Side-chain replacements at an antibody interface with a bacterial lipoprotein domain

The target was an ABC-type transport auxiliary lipoprotein component domain-containing protein from the PVC group of bacteria. Its site consisted mainly of strands bearing charged and aromatic side chains, bordered by loops.

Target sequence: MKRIPAAAAALLLLFAAGCANYRLGSMLPDDVRTVYVPTCRNQTPEPLIEQDVTRAILSQIQMDGSLRVAAEDAADVVLEITLNRFWLDPVAYESGSASTANQYRMSIKASFVLYRHADRSVVAESPSVTGWHDFDFAGDMTSSKAVALRPAAEDLGRRIVSQIVQYWP

Starting binder, an antibody Fv: VH: QLQLQESGPGLVKPSETLTLTCTVSGGSISSGSYEWVWIRQPPGKGLEWIGYITSGGTANYNPSLKSRVTVSVDTSKNQFSLKLNSVAATDTALYYCARDLDFNTYFALGIWGQGTLVTVSS VL: QSALTQPASVSGSPGQSITISCTGTSSDVAFGSSISWYQQHPGKAPELMIYKVSKRPSGVSDRFSGSKSGNTASLTISGLQAEDEADYYCSSGTEYGEPVFGGGTKLTVL

A model of the two together, with the target as the first chain:
């Protein structure tokens, strides 16, 4: 049984500090560990986006790790998401042209409620959260939008998850 | 041609509740995914967003007013309403209702009511 | 709520071009690229002049143009006329998607 070198003890302390800054524990209540995410309710005029947006949000929940995705009957909480607005803005123009956009921003605005499955008490909510992604117009707007949808939805999901995790003091 | 018209009291006493109604004509409040917006302008001052509601019932409010404000929609009457509790002299303003230009825009208010002056006076 | 900064006043002579600026923080204007501009004459409701940074609604004169560079949006009025004398407001969204107006700019036509 020999002494641990001071350098090894200092390294362990540095890793512990890094883990503390990495938020090893969830900021969520102890009874909020698993989440069911039903398909987003699409209230935008952009058709057929709700499945792609739901998948992207699920991916972000899994990457964050504060909540584990579960089936409805096994989940502590339910995350209901409504997609309220979908729009494009020009953000850059062709060289030498002030009127011809060659880059757009796709934006998706949503509202959400996270509530306990058992008694429907609200854990977190927001009336407005927006995710976006800048994309190049490559001569066909339909295919350019299709490429941008997943990254825009992933950004939305990241922001929703961040608000949920930070909702509690 | 969609038109918006504000209605409500012109004079409200301090600490009372202000209720304004915006009547929509020439179109249906339940069609599309528009945001139906309340804006105010104190005399000689700039525009201040109060809040909005969608026909689906999602509402959002200016954080500085959120504790006192409610916006609601009544699709059967083709109206949306503003309720502001506990008014003070600083709530004296022209109140406008508005809607987005179209559903593919963000906060581009293309349709405005004419405004209604509300004075808060003891 | 973030501030959109506009000059309190600008002035120009008939026939000149003038530009009104709207500056946000790097996150506000950069994230809220849906810039709109409104003209308000005394005693009237605001009128949408520009949306989506540079688009004009039907019926708005082509003397009005909009642009954006970095954190600054600009409304340019060419061929300035007496009736352009009004208050001008920009609007955008915050990083959280909340609507915000600029403080307004009084344009005086000399």
């Amino acid at each position: 049984m020999k002494r641990i070198p001071a350098a090894a003890a200092a390294l362990l302390l540095l890793f512990a500090a890094g883990c503390a800054n990495y938020r090893l524990g969830s900021m969520l209540p102890d009874d909020v560990r698993t989440v069911y995410v039903p398909t987003c309710r699409n209230q935008t005029p952009e058709p057929l986006i709700e499945q792609d947006v739901t998948r992207a949000i699920l991916s972000q929940i899994q990457m964050d790790g504060s909540l584990r995705v579960a089936a409805e009957d096994a989940a502590d909480v339910v995350l209901e998401i409504t997609l309220n607005r979908f729009w494009l803005d020009p953000v850059a123009y062709e060289s030498g042209s002030a009127s011809t956009a060659n880059q757009y921003r796709m934006s998706i605005k949503a509202s959400f409620v996270l509530y306990r499955h058992a008694d429907r008490s609200v854990v977190a909510e927001s009336p407005s959260v927006t995710g976006w992604h800048d994309f190049d117009f490559a001569g066909d707007m339909t295919s350019s939008k299709a490429v941008a949808l997943r990254p825009a939805a992933e950004d939305l999901g990241r922001r929703i998850v961040s608000q949920i995790v930070q909702y509690w003091p | 041609q969609l038109q918006l018209q504000e209605s409500g009291p012109g004079l409200v006493k301090p600490s009372e509740t202000l209720t304004l109604t915006c009547t929509v004509s020439g179109g249906s409040i339940s069609s599309g995914s528009y945001e139906w917006v309340w804006i105010r302008q104190p005399p000689g001052k700039g525009l201040e967003w109060i809040g909005y509601i969608t026909s689906g019932g999602t509402a959002n409010y200016n954080p500085s007013l959120k504790s006192r404000v409610t916006v609601s929609v009544d699709t059967s009457k083709n109206q949306f309403s503003l309720k502001l509790n506990s008014v003070a002299a600083t709530d004296t303003a022209l109140y406008y209702c508005a809607r987005d230009l179209d559903f593919n825009t963000y906060f581009a208010l293309g349709i405005w009511g004419q405004g209604t002056l509300v004075t808060v006076s003891s | 709520q973030s501030a959109l900064t506009q000059p309190a006043s600008v002035s120009g002579s008939p026939g000149q071009s003038i530009t009104i600026s709207c500056t946000g923080t790097s996150s506000d204007v950069a994230f809220g690229s849906s810039i709109s501009w409104y003209q308000q004459h005394p005693g009237k409701a605001p009128e949408l002049m520009i949306y989506k940074v540079s688009k004009r609604p039907s019926g708005v004169s082509d003397r009005f143009s909009g642009s954006k560079s970095g954190n600054t949006a600009s409304l340019t009025i060419s061929g300035l006329q007496a009736e352009d004398e009004a208050d001008y407001y920009c609007s955008s969204g915050t990083e959280y998607g909340e609507p915000v107006f600029g403080g307004g700019t009084k344009l005086t036509v000399l």

Binder residues are marked HC (heavy chain) or LC (light chain), and unmarked residues belong to the target. Numbering is sequential along each chain. Each step modified the best design so far, termed the parent sequence. All structures and effects were computed, and none was measured experimentally.

In the first step, the LC E95Y variant was predicted to lose affinity. This CDR-L3 glutamate had no steady target contact, and the tyrosine variant could not be placed reliably, so contacts did not explain the loss.

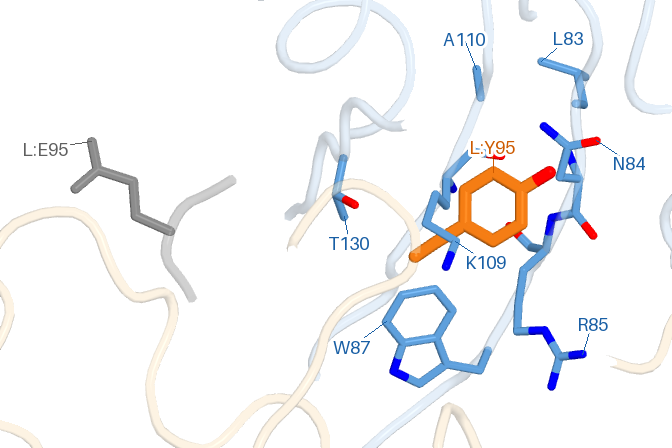
LC E95Y overlaid on the parent pose near R85, W87 and K109, with the old side chain gray, the new one orange and target residues blue. Each close-up shows one of several predicted models, with close polar atoms joined by dashes; only those that persist from model to model count as bonds in the text.

The variant with HC Y106F and LC S34W bound worse in the model, and its pose was uncertain. HC Y106 in CDR-H3 had rested against W87, while LC S34 in CDR-L1 hydrogen-bonded to W87 and D89. Tryptophan probably could not reproduce the bonds of the small serine, although the lost tyrosine hydroxyl may also have mattered.

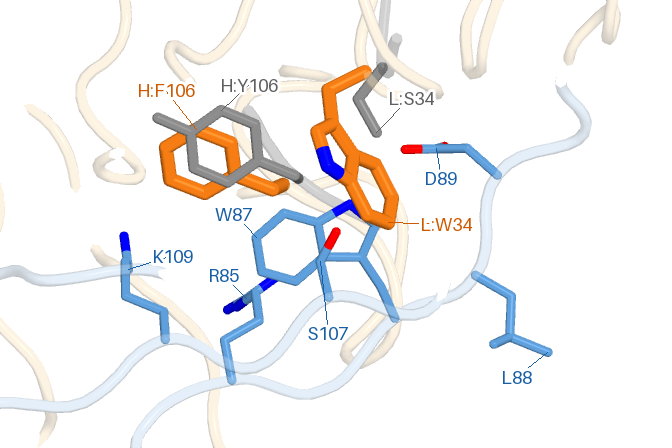
LC S34W and HC Y106F overlaid near R85, W87 and D89.

Introducing LC G32R and LC Y96G produced a predicted decline in binding. The original residues had only grazed R105 and S128, respectively. An arginine beside R105 might have been repelled, but no dependable structure was available to support this.

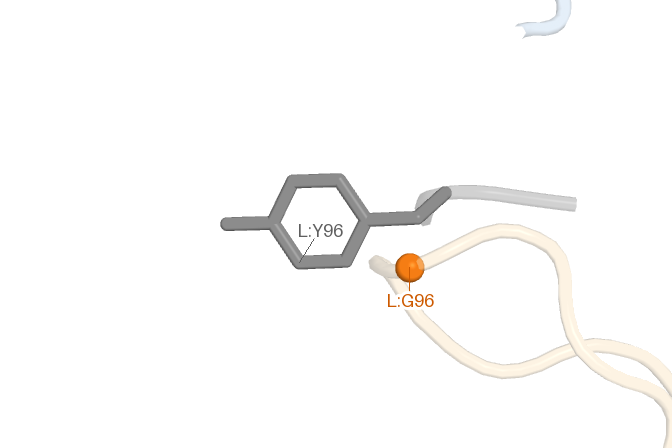
LC Y96G overlaid on the parent pose, with no target residue close enough to draw.

The computed effect of HC E35F with HC F103D was to reduce binding. HC E35 in CDR-H1 had formed salt bridges with R85 and K109, and HC F103 in CDR-H3 had lain against P45. The new geometry was unresolved, but removing a complementary charge and placing an acid beside a nonpolar ring were both plausible costs.

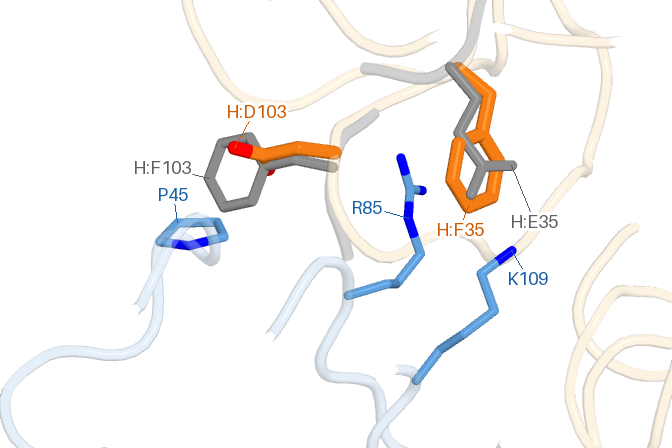
HC E35F and HC F103D overlaid near P45, R85 and K109.

Next, HC S33A with HC E35D lowered predicted binding and left the pose in doubt. HC S33 in CDR-H1 had hydrogen-bonded to the Q43 backbone and, through its own backbone, to R85. Alanine lacked the hydroxyl for the former bond, while aspartate shortened the acid facing R85 and K109.

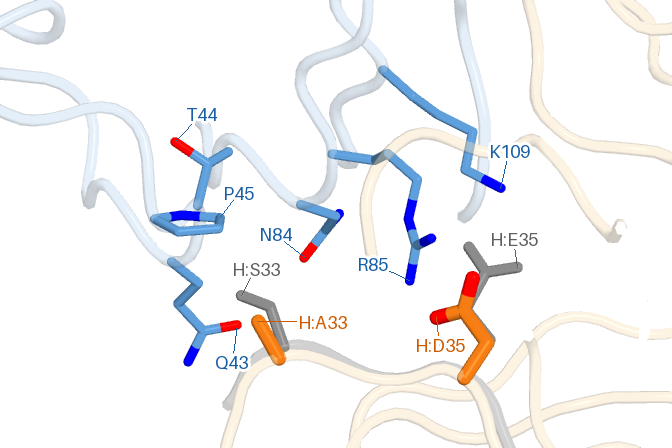
HC S33A and HC E35D overlaid near Q43, R85 and K109.

With HC E35D alone, predicted affinity was diminished relative to the parent sequence. Retaining the charge was therefore insufficient. The extra methylene of glutamate may have been needed to reach both R85 and K109, though the contacts of the aspartate could not be established.

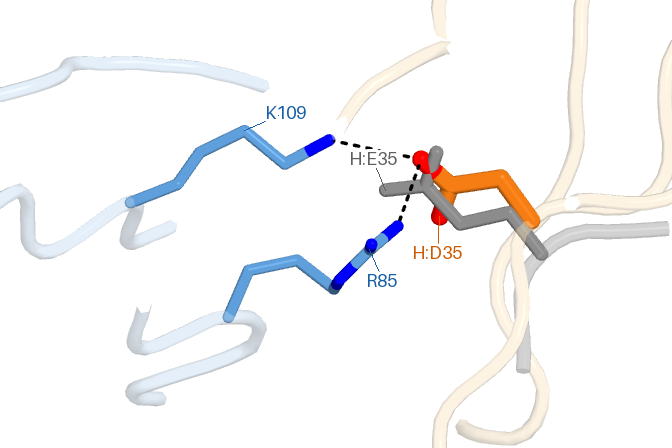
HC E35D beside R85 and K109.

The variant carrying HC F103V and HC T105Y lost predicted affinity and had no well-defined pose. Valine offered P45 less surface than phenylalanine had. HC T105 had bonded to R85 through its backbone, which a bulky tyrosine might have displaced, but the two effects were not separated.

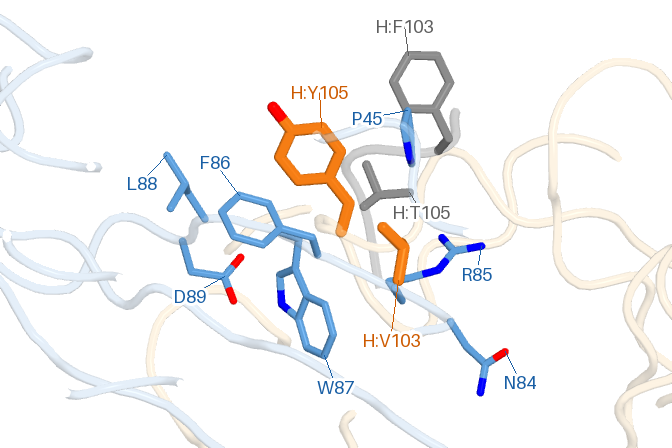
HC F103V and HC T105Y overlaid near P45, R85 and W87.

The variant with HC S33P and HC Y52H was expected to bind worse. Proline removed the hydroxyl that had engaged Q43, and histidine replaced the CDR-H2 tyrosine that had hydrogen-bonded to K109. Either bond could have mattered, and the model was too uncertain to show what took their place.

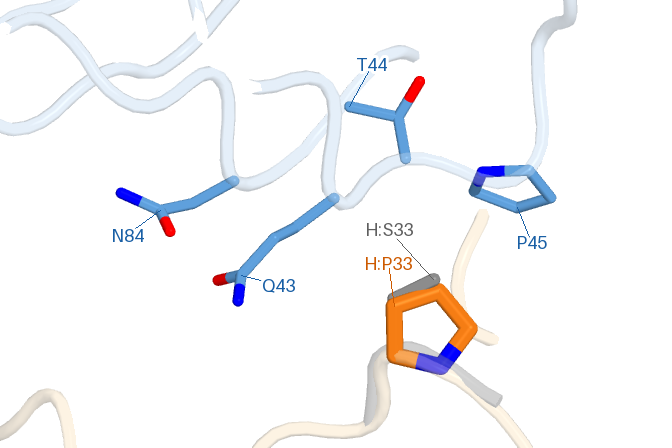
HC S33P overlaid near Q43, P45 and N84.

Introducing HC Y52L alone gave a decline in computed binding, with no trustworthy pose. A leucine side chain cannot accept a hydrogen bond from K109, which suggested that the tyrosine hydroxyl, its ring or both were useful here.

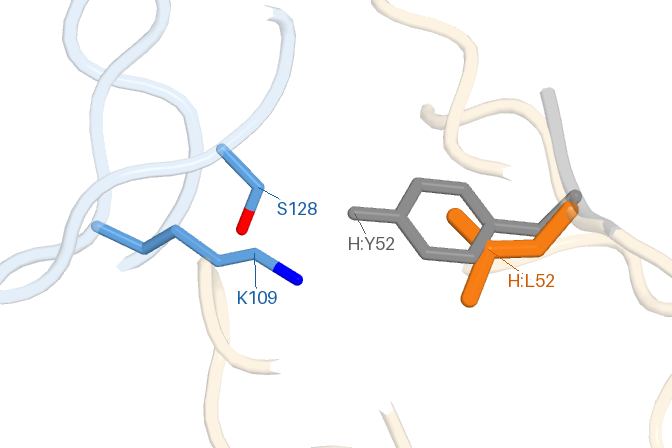
HC Y52L overlaid near K109 and S128.

The effect of pairing HC Y52L with LC Y96Q was again to reduce predicted binding. LC Y96 in CDR-L3 had only brushed S128. Glutamine there, whose contacts were undetermined, evidently did not compensate for losing the tyrosine facing K109.

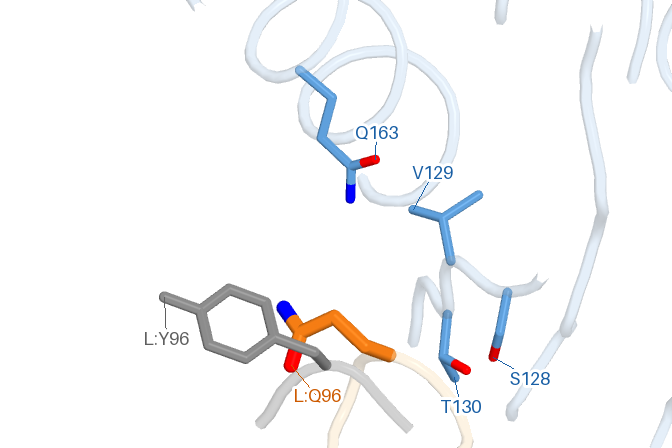
LC Y96Q overlaid near S128, V129 and T130.

In CDR-H2, HC G56D lowered modelled binding. The glycine had made only marginal contact with Q43, and the variant could not be positioned with confidence. Contacts thus explained little, although the loop may have depended on the conformational freedom of glycine.

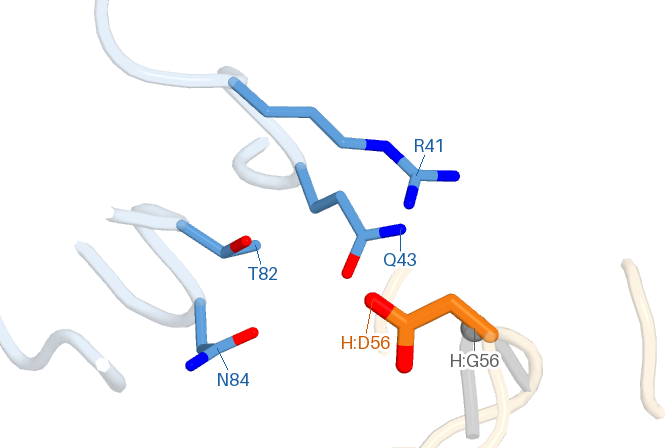
HC G56D overlaid near R41, Q43 and N84.

The variant combining HC Y52F and LC S33P was predicted to lose affinity, leaving the starting design as the parent sequence. Phenylalanine lacked the hydroxyl that had bonded to K109, and proline may have distorted CDR-L1 where serine had touched D89. No reliable structure emerged to distinguish these explanations.

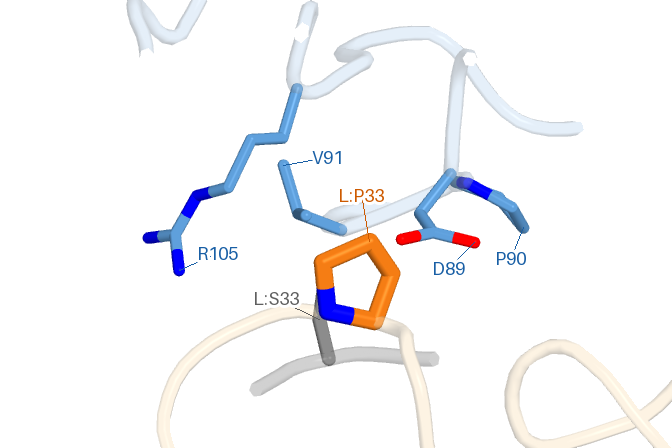
LC S33P overlaid near D89, V91 and R105.

The variant with LC G32F and LC S33H bound the target better in the model and became the parent sequence. Where glycine had scarcely reached R105, LC F32 formed a backbone hydrogen bond to it and packed against W132. LC H33 exchanged the contact of serine with D89 for packing against W87 and T130. Covering the tryptophans with aromatic rings was a likely benefit, though neither replacement was tested alone.

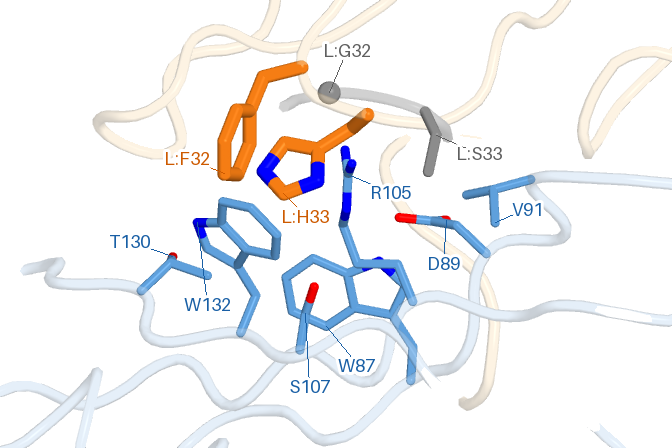
LC G32F and LC S33H among W87, R105, T130 and W132.

Introducing HC N60M and LC K52F brought a large decline in predicted binding, and the pair was not retained. HC N60 in CDR-H2 had sat against P127, and LC K52 in CDR-L2 had hydrogen-bonded to the L88 backbone. Phenylalanine could not supply that bond, but with two replacements and an uncertain pose the cause remained open.

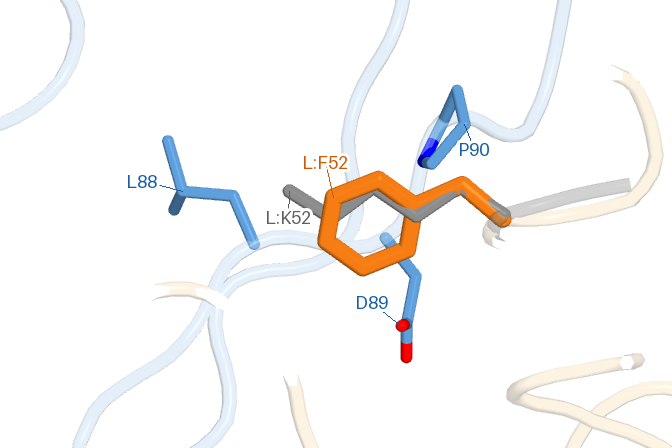
LC K52F overlaid near L88, D89 and P90.

The computed effect of LC K52S was to strengthen binding, and it was carried forward. Serine gave up the bond to L88 and only lightly touched L88, D89 and P90, while HC S33 lost its bond to Q43. These contacts did not account for the gain. One possibility was that a long, charged lysine had been costly to confine against the strand.

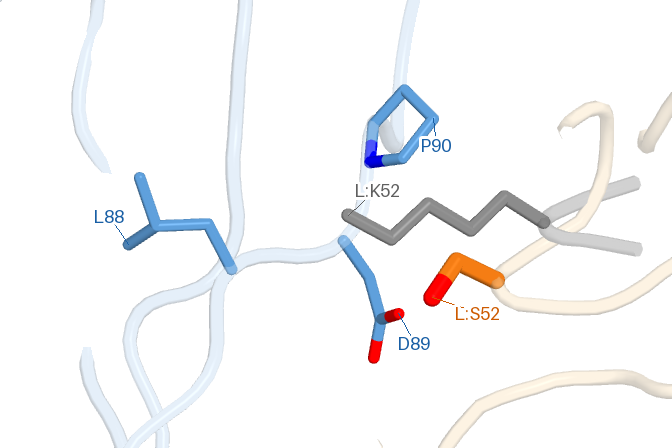
LC K52S beside L88, D89 and P90.

Together, HC F103P and LC S52N raised predicted binding, and both entered the parent sequence. Proline preserved the contact with P45, added packing against R85 and formed a backbone-to-backbone hydrogen bond with F86. Asparagine restored the bond to the L88 backbone using a short, neutral side chain. The proline ring may have held CDR-H3 in a shape suited to the strand, but the gain could be assigned only to the pair.

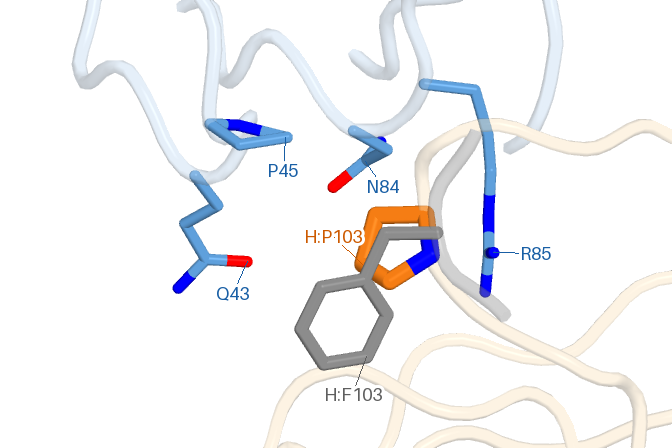
HC F103P near Q43, P45, N84 and R85.

With HC Y106P, predicted affinity was greatly diminished relative to the parent sequence. The new proline still contacted W87, as tyrosine had. However, HC P103 lost its packing against R85 and its bond with F86, gaining a backbone bond to R85 instead. The added proline appeared to have rearranged the loop at the expense of its neighbours.

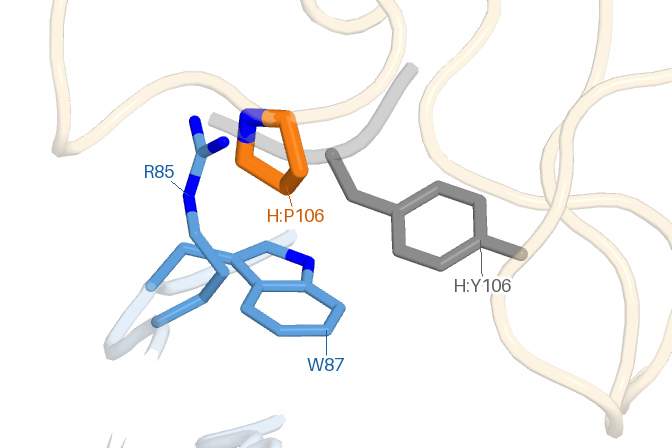
HC Y106P beside R85 and W87.

The best design therefore carried HC F103P, LC G32F, LC S33H and LC K52N. It was predicted to bind far better than the starting design, and its interface was modelled with moderate confidence.

Final sequence: VH: QLQLQESGPGLVKPSETLTLTCTVSGGSISSGSYEWVWIRQPPGKGLEWIGYITSGGTANYNPSLKSRVTVSVDTSKNQFSLKLNSVAATDTALYYCARDLDPNTYFALGIWGQGTLVTVSS VL: QSALTQPASVSGSPGQSITISCTGTSSDVAFFHSISWYQQHPGKAPELMIYNVSKRPSGVSDRFSGSKSGNTASLTISGLQAEDEADYYCSSGTEYGEPVFGGGTKLTVL

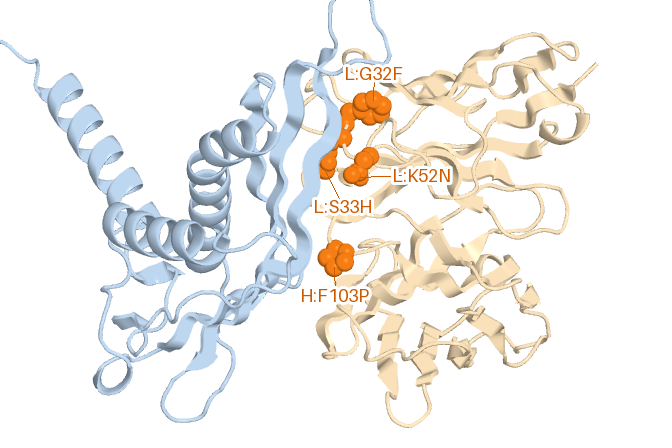
The final complex, with the target pale blue, the binder pale orange and side chains that differ from the start as orange spheres.

Overall, the predictions favored acidic and polar partners for the basic pair R85 and K109: glutamate at HC 35 bridging both, aspartate at HC 100 beside R85, and tyrosine at HC 52 bonding to K109. Along the strand, they favored tyrosine at HC 106 against W87 and serine at LC 34 bonding to W87 and D89. The target backbone at F86 and L88 was best engaged by proline at HC 103 together with a short, neutral, polar residue at LC 52. The aromatic pair at LC 32 and LC 33 was also preferred, although its initial contacts were not among the main ones in the final model. The predictions argued against shortening the acid at HC 35, placing leucine at HC 52, aspartate at HC 56 or tyrosine at LC 95, and especially against proline at HC 106.